# Fitting an antibody Fv to mRNA interferase

The target is an mRNA interferase from Bacteroidota.

Target sequence: MVTKPFEIYLANLNQKKGHEVGKTRPVVVVHSQLIEGLLTTSMICPITTQLSSATLLRVHIPFQDAATTGLSGPSDVIVDQIRSIDNQRLIKKLGELPSAQAEQLQKNLQTILAV

Starting antibody, numbered sequentially along each chain: VH: EVQLQESGPSLVKPSQTLSLTCSVTGDDVGNAQMSWIRKFPGNKLEYMGYILFFGLTAYHPSLKSRISITRDTSKNQHYLQLSSVTTEDTATYYCANQLRGYWGEGTLVTVSA VL: DIVLTQSPATLSVTPGDSVSLSCRASQSVKILLHWYQQKSHESPRLLIKYATISMSGIPSRFSGSGSGTDFTLSINSVETEDFGMYFCQQRSKRPFTFGGGTKLEIK

Folding the sequences together gives this model.
């Protein structure tokens, strides 16, 4: 499986927690395929419907973009919960982050990682 | 639960290379950044550098010529090498995941003839 | 390099007092300022990230405020376990830097 930056996938994030086994949620792929070709892991940020006004740590995805994103409602990308996951945990592609939100996510990530 | 533990020599002679290991236990899915920090006598903290998940490193400019931060993902370990040490490198060395706020217990390294 | 100046260097208080610890940056770090507590013979513990966000498990008596260059860590009703060193850290611009610390001690 080859992931591209800013694709949205449904992912299984709760492998080791018994009460959350099989729980799935949307994630956005944040550029892990930059230079070296095929990787077995992807860097992701989780997506939540529990919205917040924290602008550095959240990127809001409005529901009006649902045809592009494949999300079922207004959502936030949780920027500071960036993590690496095995590509085997990616279940299916839901869509893509729109260009404005992708640009914002990249800027927010550069800020919190100081890169 | 995530735990970090530093290991390596407690005494190093001047001009030698200091080599430390950070062993990480627990779920490593969230390891996006590993940092090395040292605390000098007198309680001064210095951020030495970091390595990101995909191998990008950044080092303190004053250390850039003598520092190397590397990792072995199969062993879930990160490493610090600091060459050409002097007595001014005597400090307690910490590894840390600063995004998650986890620090190791620290290991005192004394540089002495 | 961004210099973080913490004041006061030492703060002597009686348990139950409320205190404020200052951290001033030599240039704007926006909200990329973090607060740590370090007790004797322990490693630092992250209290507040991004100027105002308390870490899970941190007592509610700790709070952070500020942005840009002026930051404050507040402790309402200091308890005996709160004595120790407090450091601020910026991660806005490399090299990342720490303040010199404030020692909170019993009067």
């Amino acid at each position: 499986m080859v992931t591209k930056p800013f694709e949205i996938y449904l992912a299984n994030l709760n492998q080791k927690k018994g009460h959350e086994v099989g729980k799935t949620r949307p994630v956005v792929v944040v550029h892990s395929q930059l230079i070296e070709g095929l990787l077995t892991t992807s860097m992701i940020c989780p997506i939540t419907t529990q919205l917040s006004s924290a602008t550095l740590l959240r990127v809001h995805i409005p529901f009006q973009d649902a045809a592009t994103t494949g999300l079922s409602g207004p959502s936030d990308v949780i920027v500071d919960q960036i993590r690496s996951i095995d590509n085997q945990r990616l279940i299916k592609k839901l869509g893509e982050l729109p260009s404005a939100q992708a640009e914002q996510l990249q800027k927010n990530l550069q800020t919190i990682l100081a890169v | 639960e995530v735990q970090l533990q530093e290991s390596g020599p407690s005494l190093v002679k001047p001009s030698q290379t200091l080599s430390l290991t950070c062993s990480v236990t627990g779920d490593d899915v969230g390891n996006a950044q590993m940092s090395w920090i040292r605390k000098f006598p007198g309680n001064k903290l210095e951020y030495m550098g970091y390595i990101l998940f995909f191998g990008l490193t950044a080092y303190h400019p004053s250390l850039k010529s003598r520092i190397s931060i590397t990792r072995d993902t199969s062993k879930n370990q990160h490493y610090l090498q600091l060459s050409s040490v002097t007595t001014e490198d005597t400090a307690t060395y910490y590894c840390a995941n600063q995004l998650r706020g986890y620090w190791g217990e620290g290991t005192l390294v004394t540089v002495s003839a | 390099d961004i210099v973080l100046t913490q004041s006061p260097a030492t703060l002597s208080v009686t348990p139950g007092d409320s205190v404020s610890l200052s951290c001033r940056a030599s240039q704007s770090v926006k909200i990329l300022l973090h607060w740590y507590q370090q007790k004797s013979h322990e490693s630092p513990r992250l209290l507040i990230k991004y100027a105002t966000i308390s870490m899970s498990g941190i007592p509610s008596r700790f709070s952070g405020s500020g942005s840009g260059t002026d930051f404050t860590l507040s402790i309402n009703s200091v308890e005996t376990e709160d004595f120790g060193m407090y450091f601020c850290q910026q991660r806005s611009k490399r090299p990342f830097t720490f303040g010199g610390g404030t020692k909170l001690e019993i009067k």

All structures and binding effects described here are computed predictions, not measurements.

## The loops around the target's C-terminus

After heavy-chain A58S, the interface is predicted to be less stable. Ala58, in CDR-H2, has no consistent target partner, and the serine candidate cannot be placed reliably, so contacts do not explain the loss. The starting design remains the incumbent, the best so far and the base for each new candidate.

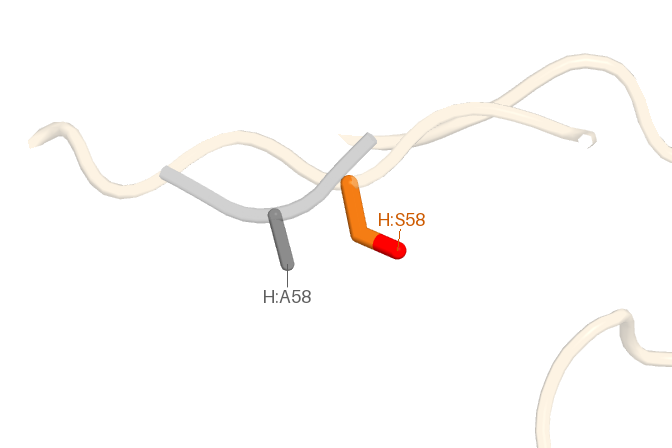
Heavy-chain A58S, old side chain gray and new orange, with no target residue (blue in other close-ups) near enough to draw. These views use one predicted model apiece and draw its polar contacts as dashes; the description keeps to bonds found in a majority of the models.

Relative to the incumbent, light-chain F96L makes the antibody a better predicted binder. Both side chains rest against target Ala114 from CDR-L3, but the heavy chain gains contacts: its Gln33 hydrogen-bonds to the backbone of target Leu113, its Tyr50 meets target Ala114, and its Leu52 meets target Leu113. The smaller leucine may let this target segment settle closer to the heavy chain. F96L is carried forward.

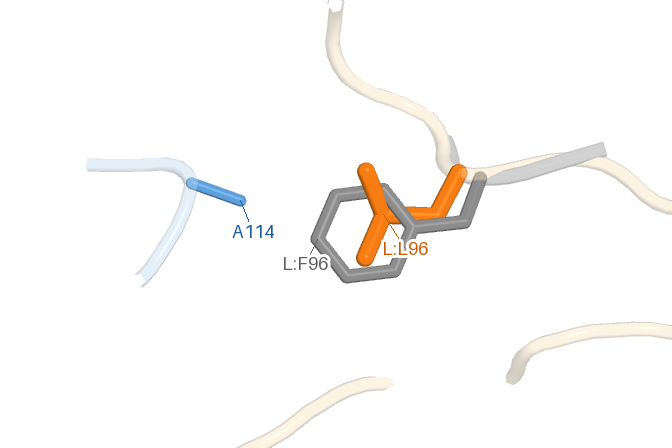
Light-chain F96L beside target Ala114.

The candidate bearing heavy-chain L52F is predicted to underperform the incumbent by a wide margin. Leu52 lies against target Leu113, whereas phenylalanine leaves the binding arrangement uncertain. A rigid ring may fit poorly where a branched side chain sits comfortably.

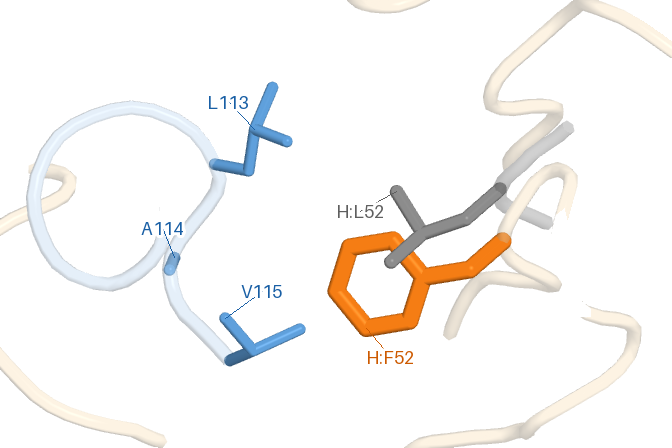
Heavy-chain L52F with target Leu113, Ala114 and Val115.

After heavy-chain Q33D, the antibody is expected to bind far more loosely. Gln33 hydrogen-bonds to the backbone of target Leu113, and no dependable complex emerges with aspartate. Shorter, charged and lacking a side-chain donor, aspartate probably cannot replace that bond.

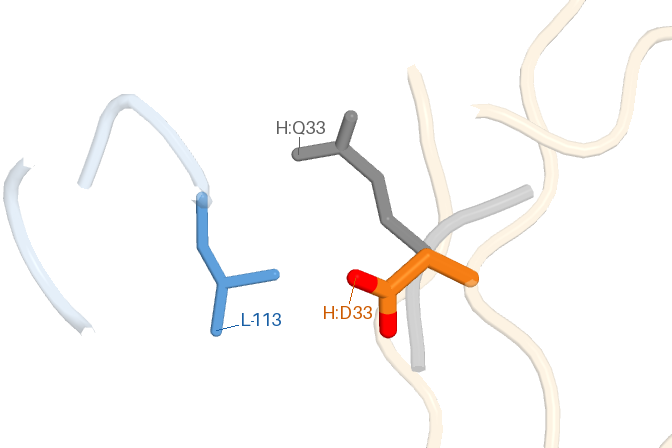
Heavy-chain Q33D laid onto the earlier design's pose, beside target Leu113.

Relative to the incumbent, light-chain Y50V is predicted to bind much worse. This CDR-L2 tyrosine covers target Leu56, Leu57 and Ile112, while the valine candidate has no trustworthy placement. Valine is hydrophobic too, but probably too short to span the patch.

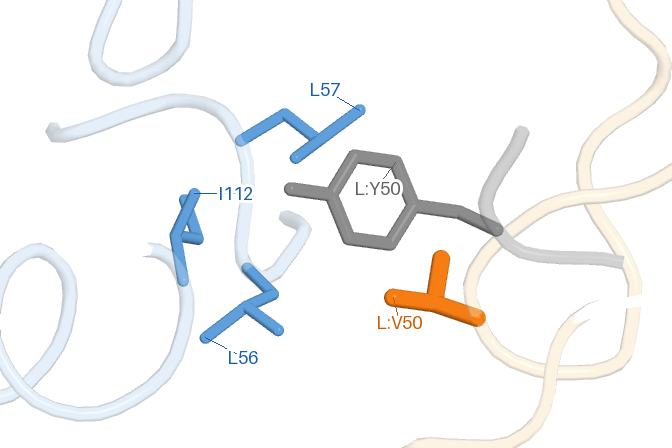
Light-chain Y50V with target Leu56, Leu57 and Ile112.

For heavy-chain Q33I, the computed binding outlook is negative. Isoleucine only grazes target Leu113, and its side chain cannot make glutamine's hydrogen bond. The antibody shifts, gaining bonds to the backbone of target Ser84 and Leu113 and a contact with target Met43, but losing packing on target Ile82, Leu113 and Ala114. Together with Q33D, this suggests that glutamine helps set the antibody's position.

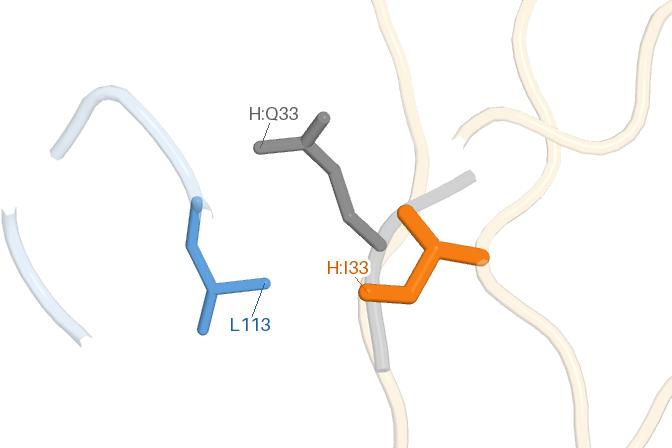
Heavy-chain Q33I beside target Leu113.

## CDR-H1 near target Met43 and Ile82

After heavy-chain N31S, the modelled interface is far more stable. Asparagine and serine both merely brush target Met43, so the contacts leave this large gain unexplained. N31S joins light-chain F96L in the incumbent.

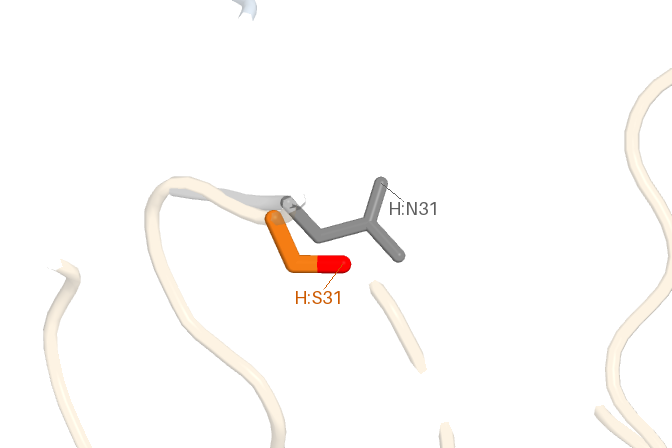
Heavy-chain N31S, with no target residue close enough to draw.

Compared with the new incumbent, heavy-chain A32S yields a much poorer predicted binder. Ala32 nestles against target Ile82, whereas serine only skims that residue and target Met43. Heavy-chain Leu99 also loses its contact with target Ile112. A hydroxyl is probably costly to bury among these nonpolar groups.

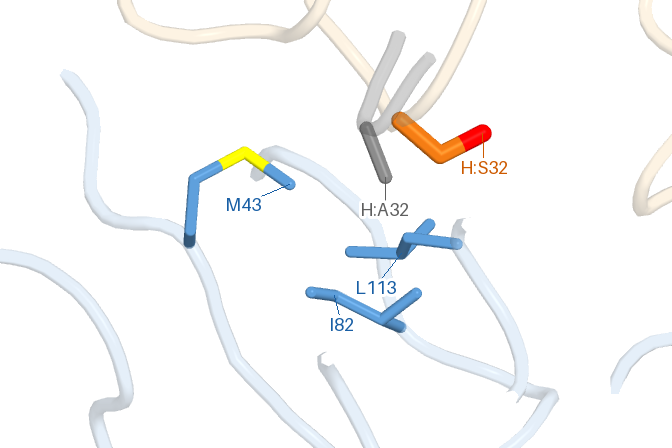
Heavy-chain A32S with target Met43, Ile82 and Leu113.

The candidate bearing heavy-chain A32L is predicted to underperform the incumbent. Although larger than alanine, leucine makes only glancing contact with target Ile82. The two mutations at this position suggest that it needs a side chain both small and nonpolar.

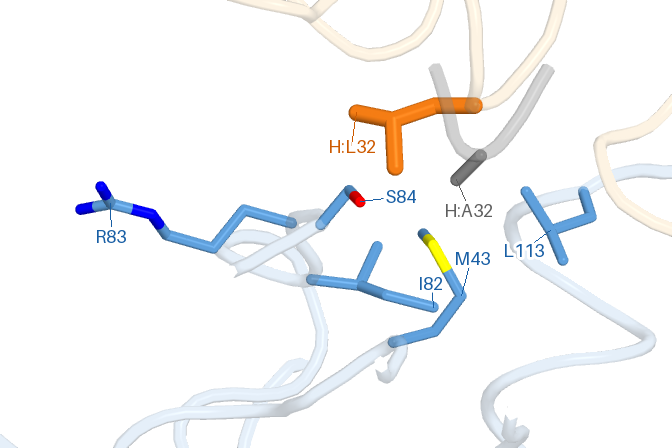
Heavy-chain A32L with target Met43, Ile82, Arg83, Ser84 and Leu113.

## CDR-H2 and the light-chain loops

After heavy-chain L56F + light-chain Y50P, the antibody is expected to bind far more loosely. In the incumbent, heavy-chain Leu56 lightly touches target Val115, and light-chain Tyr50 covers its hydrophobic patch. The candidate cannot be positioned with confidence. Proline removes the aromatic ring and may distort the loop, though either mutation could contribute.

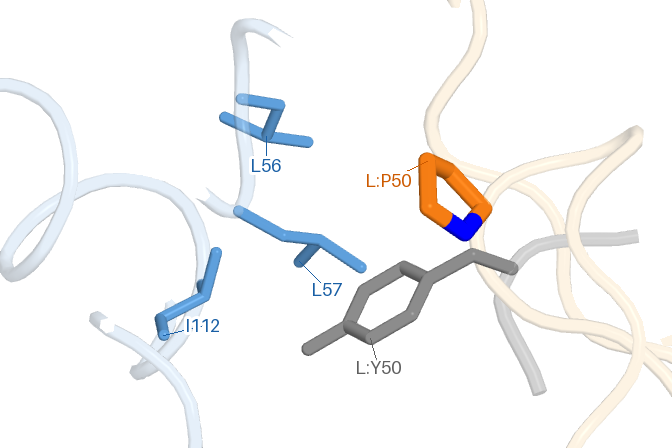
Light-chain Y50P with target Leu56, Leu57 and Ile112.

Relative to the incumbent, heavy-chain L52F + light-chain S56R is predicted to bind much worse. Heavy-chain Phe52 keeps the contact with target Leu113 and reaches target Met43. Its neighbours gain some contacts, but heavy-chain Ala32, Tyr50 and Phe53 part from target Ile82, Ala114 and His31, respectively. Light-chain Arg56 gives up serine's hydrogen bonds and packing with target His19. L52F alone fares badly in an earlier background, so arginine's share of the loss is unclear.

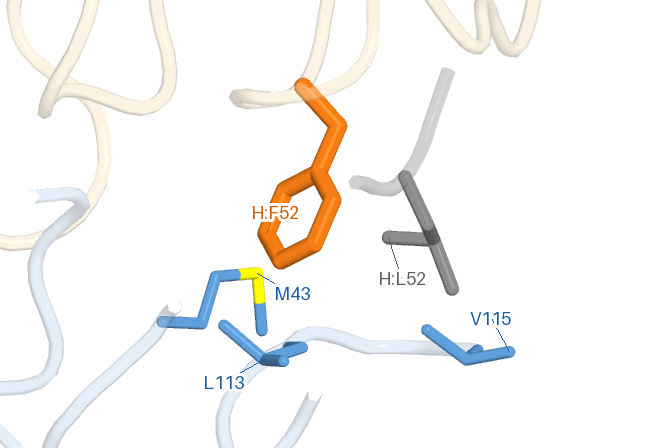
Heavy-chain L52F with target Met43, Leu113 and Val115.

For light-chain Y50N + S56I, the computed binding outlook is strongly negative. The pair replaces both the ring over target Leu56, Leu57 and Ile112 and the serine bonded to target His19, and no reliable arrangement results. Small, polar asparagine seems ill suited to the hydrophobic patch, but its effect is not isolated.

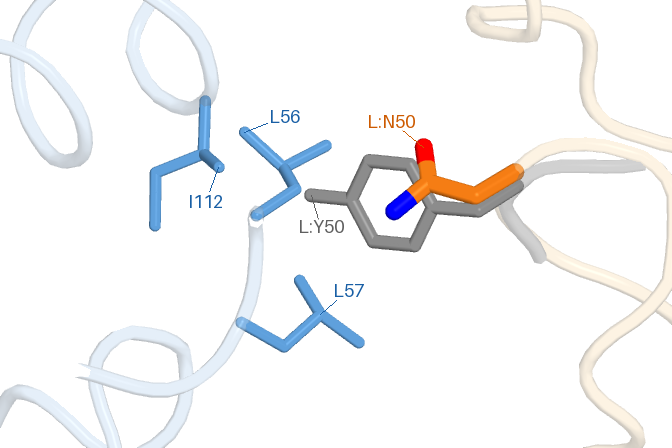
Light-chain Y50N laid onto the earlier design's pose, with target Leu56, Leu57 and Ile112.

After heavy-chain L52Y, the interface is predicted to be far less stable. Tyrosine leans on target Val115 instead of Leu113, and the antibody moves. Heavy-chain Phe53 trades target His31 for Leu113, and heavy-chain Ser31 reaches target Ser84, while heavy-chain Ala32 and Tyr50 again lose their packing. The ring appears to displace its neighbours from their partners.

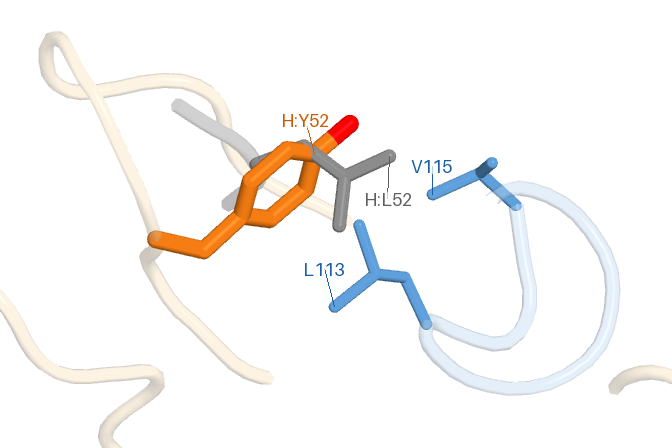
Heavy-chain L52Y with target Leu113 and Val115.

Relative to the incumbent, heavy-chain A58V + light-chain I31V makes the antibody a poorer predicted binder. Heavy-chain position 58 still has no lasting target contact, and shortening light-chain Ile31 removes a faint touch on target Leu56. Light-chain Arg91 gains a hydrogen bond to the backbone of target Ile112, but heavy-chain Ala32 loses its hold on target Ile82. Neither mutation can be blamed alone.

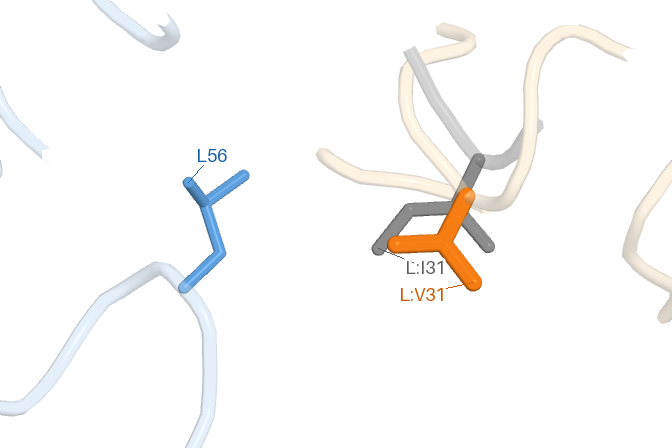
Light-chain I31V beside target Leu56.

## The heavy chain from target Ser84 to Val115

The candidate bearing heavy-chain G30N + F54Y is predicted to outperform the incumbent. Where Gly30 only grazes target Ser84, Asn30 forms a backbone hydrogen bond with it. Heavy-chain Asp28 now bonds to that serine's backbone and side chain and rests against target Arg83. Heavy-chain Tyr54 stays peripheral, brushing target Val115 as well as His31.

The new polar network may outweigh the packing lost between heavy-chain Leu99 and target Ile112 and between light-chain Leu32 and target Thr111. The two mutations are not tested separately, and both are carried forward.

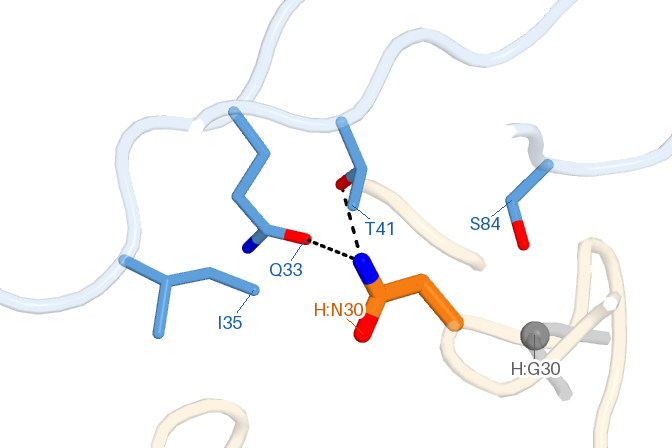
Heavy-chain G30N with target Gln33, Ile35, Thr41 and Ser84.

After heavy-chain L52W, the antibody is expected to bind much more loosely. Tryptophan keeps target Leu113 and adds target Val115, and further packing appears on target Leu113 and Thr111. However, heavy-chain Asp28 and Asn30 each lose a hydrogen bond to target Ser84, and heavy-chain Ala32 loses target Met43. As with the other rings here, extra bulk seems to cost fit elsewhere.

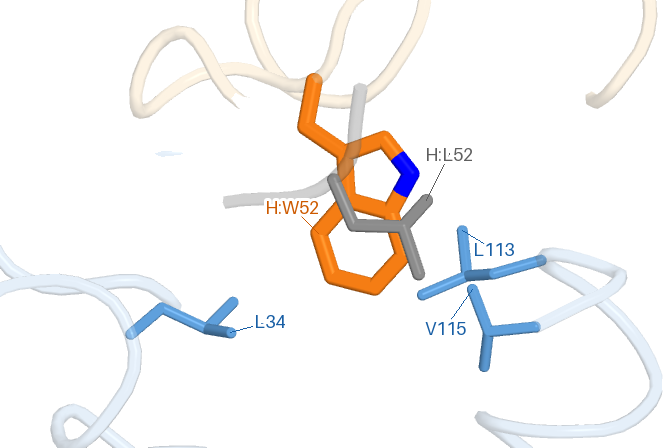
Heavy-chain L52W with target Leu34, Leu113 and Val115.

## The whole interface

The best design combines light-chain F96L with heavy-chain G30N + N31S + F54Y. It is predicted to bind far better than the starting antibody, and its interface is modelled with confidence.

Final sequence: VH: EVQLQESGPSLVKPSQTLSLTCSVTGDDVNSAQMSWIRKFPGNKLEYMGYILFYGLTAYHPSLKSRISITRDTSKNQHYLQLSSVTTEDTATYYCANQLRGYWGEGTLVTVSA VL: DIVLTQSPATLSVTPGDSVSLSCRASQSVKILLHWYQQKSHESPRLLIKYATISMSGIPSRFSGSGSGTDFTLSINSVETEDFGMYFCQQRSKRPLTFGGGTKLEIK

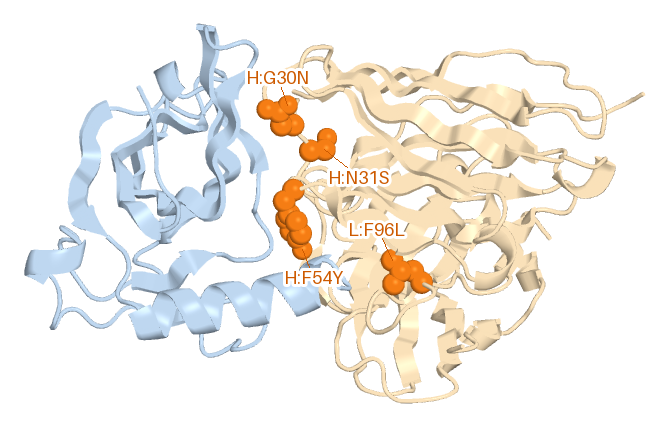
The final complex, with the target pale blue, the antibody pale orange and side chains that differ from the start as orange spheres.

The predictions favor moderately sized hydrophobic side chains around the target's C-terminus: heavy-chain Leu52 on target Leu113 and light-chain Leu96 on target Ala114. Heavy-chain Gln33 and Tyr50 supply hydrogen bonds to that segment's backbone.

On the light chain, they favor a broad aromatic side chain at Tyr50, which in the final model covers target Leu57, Asp80 and Ile112. Beside it, light-chain Lys49 forms a salt bridge with target Asp80, and light-chain Ile31 and Leu32 meet target Leu56.

On the heavy chain, they favor small, nonpolar Ala32, which shares target Met43 and Ile82 with heavy-chain Phe53. They also favor serine at heavy-chain position 31, for reasons the contacts do not reveal, and hydrogen bonds from heavy-chain Asp28 and Asn30 to target Ser84.

The predictions argue against aromatic rings at heavy-chain position 52, added polarity or bulk at heavy-chain position 32, and replacing heavy-chain Gln33 or light-chain Tyr50.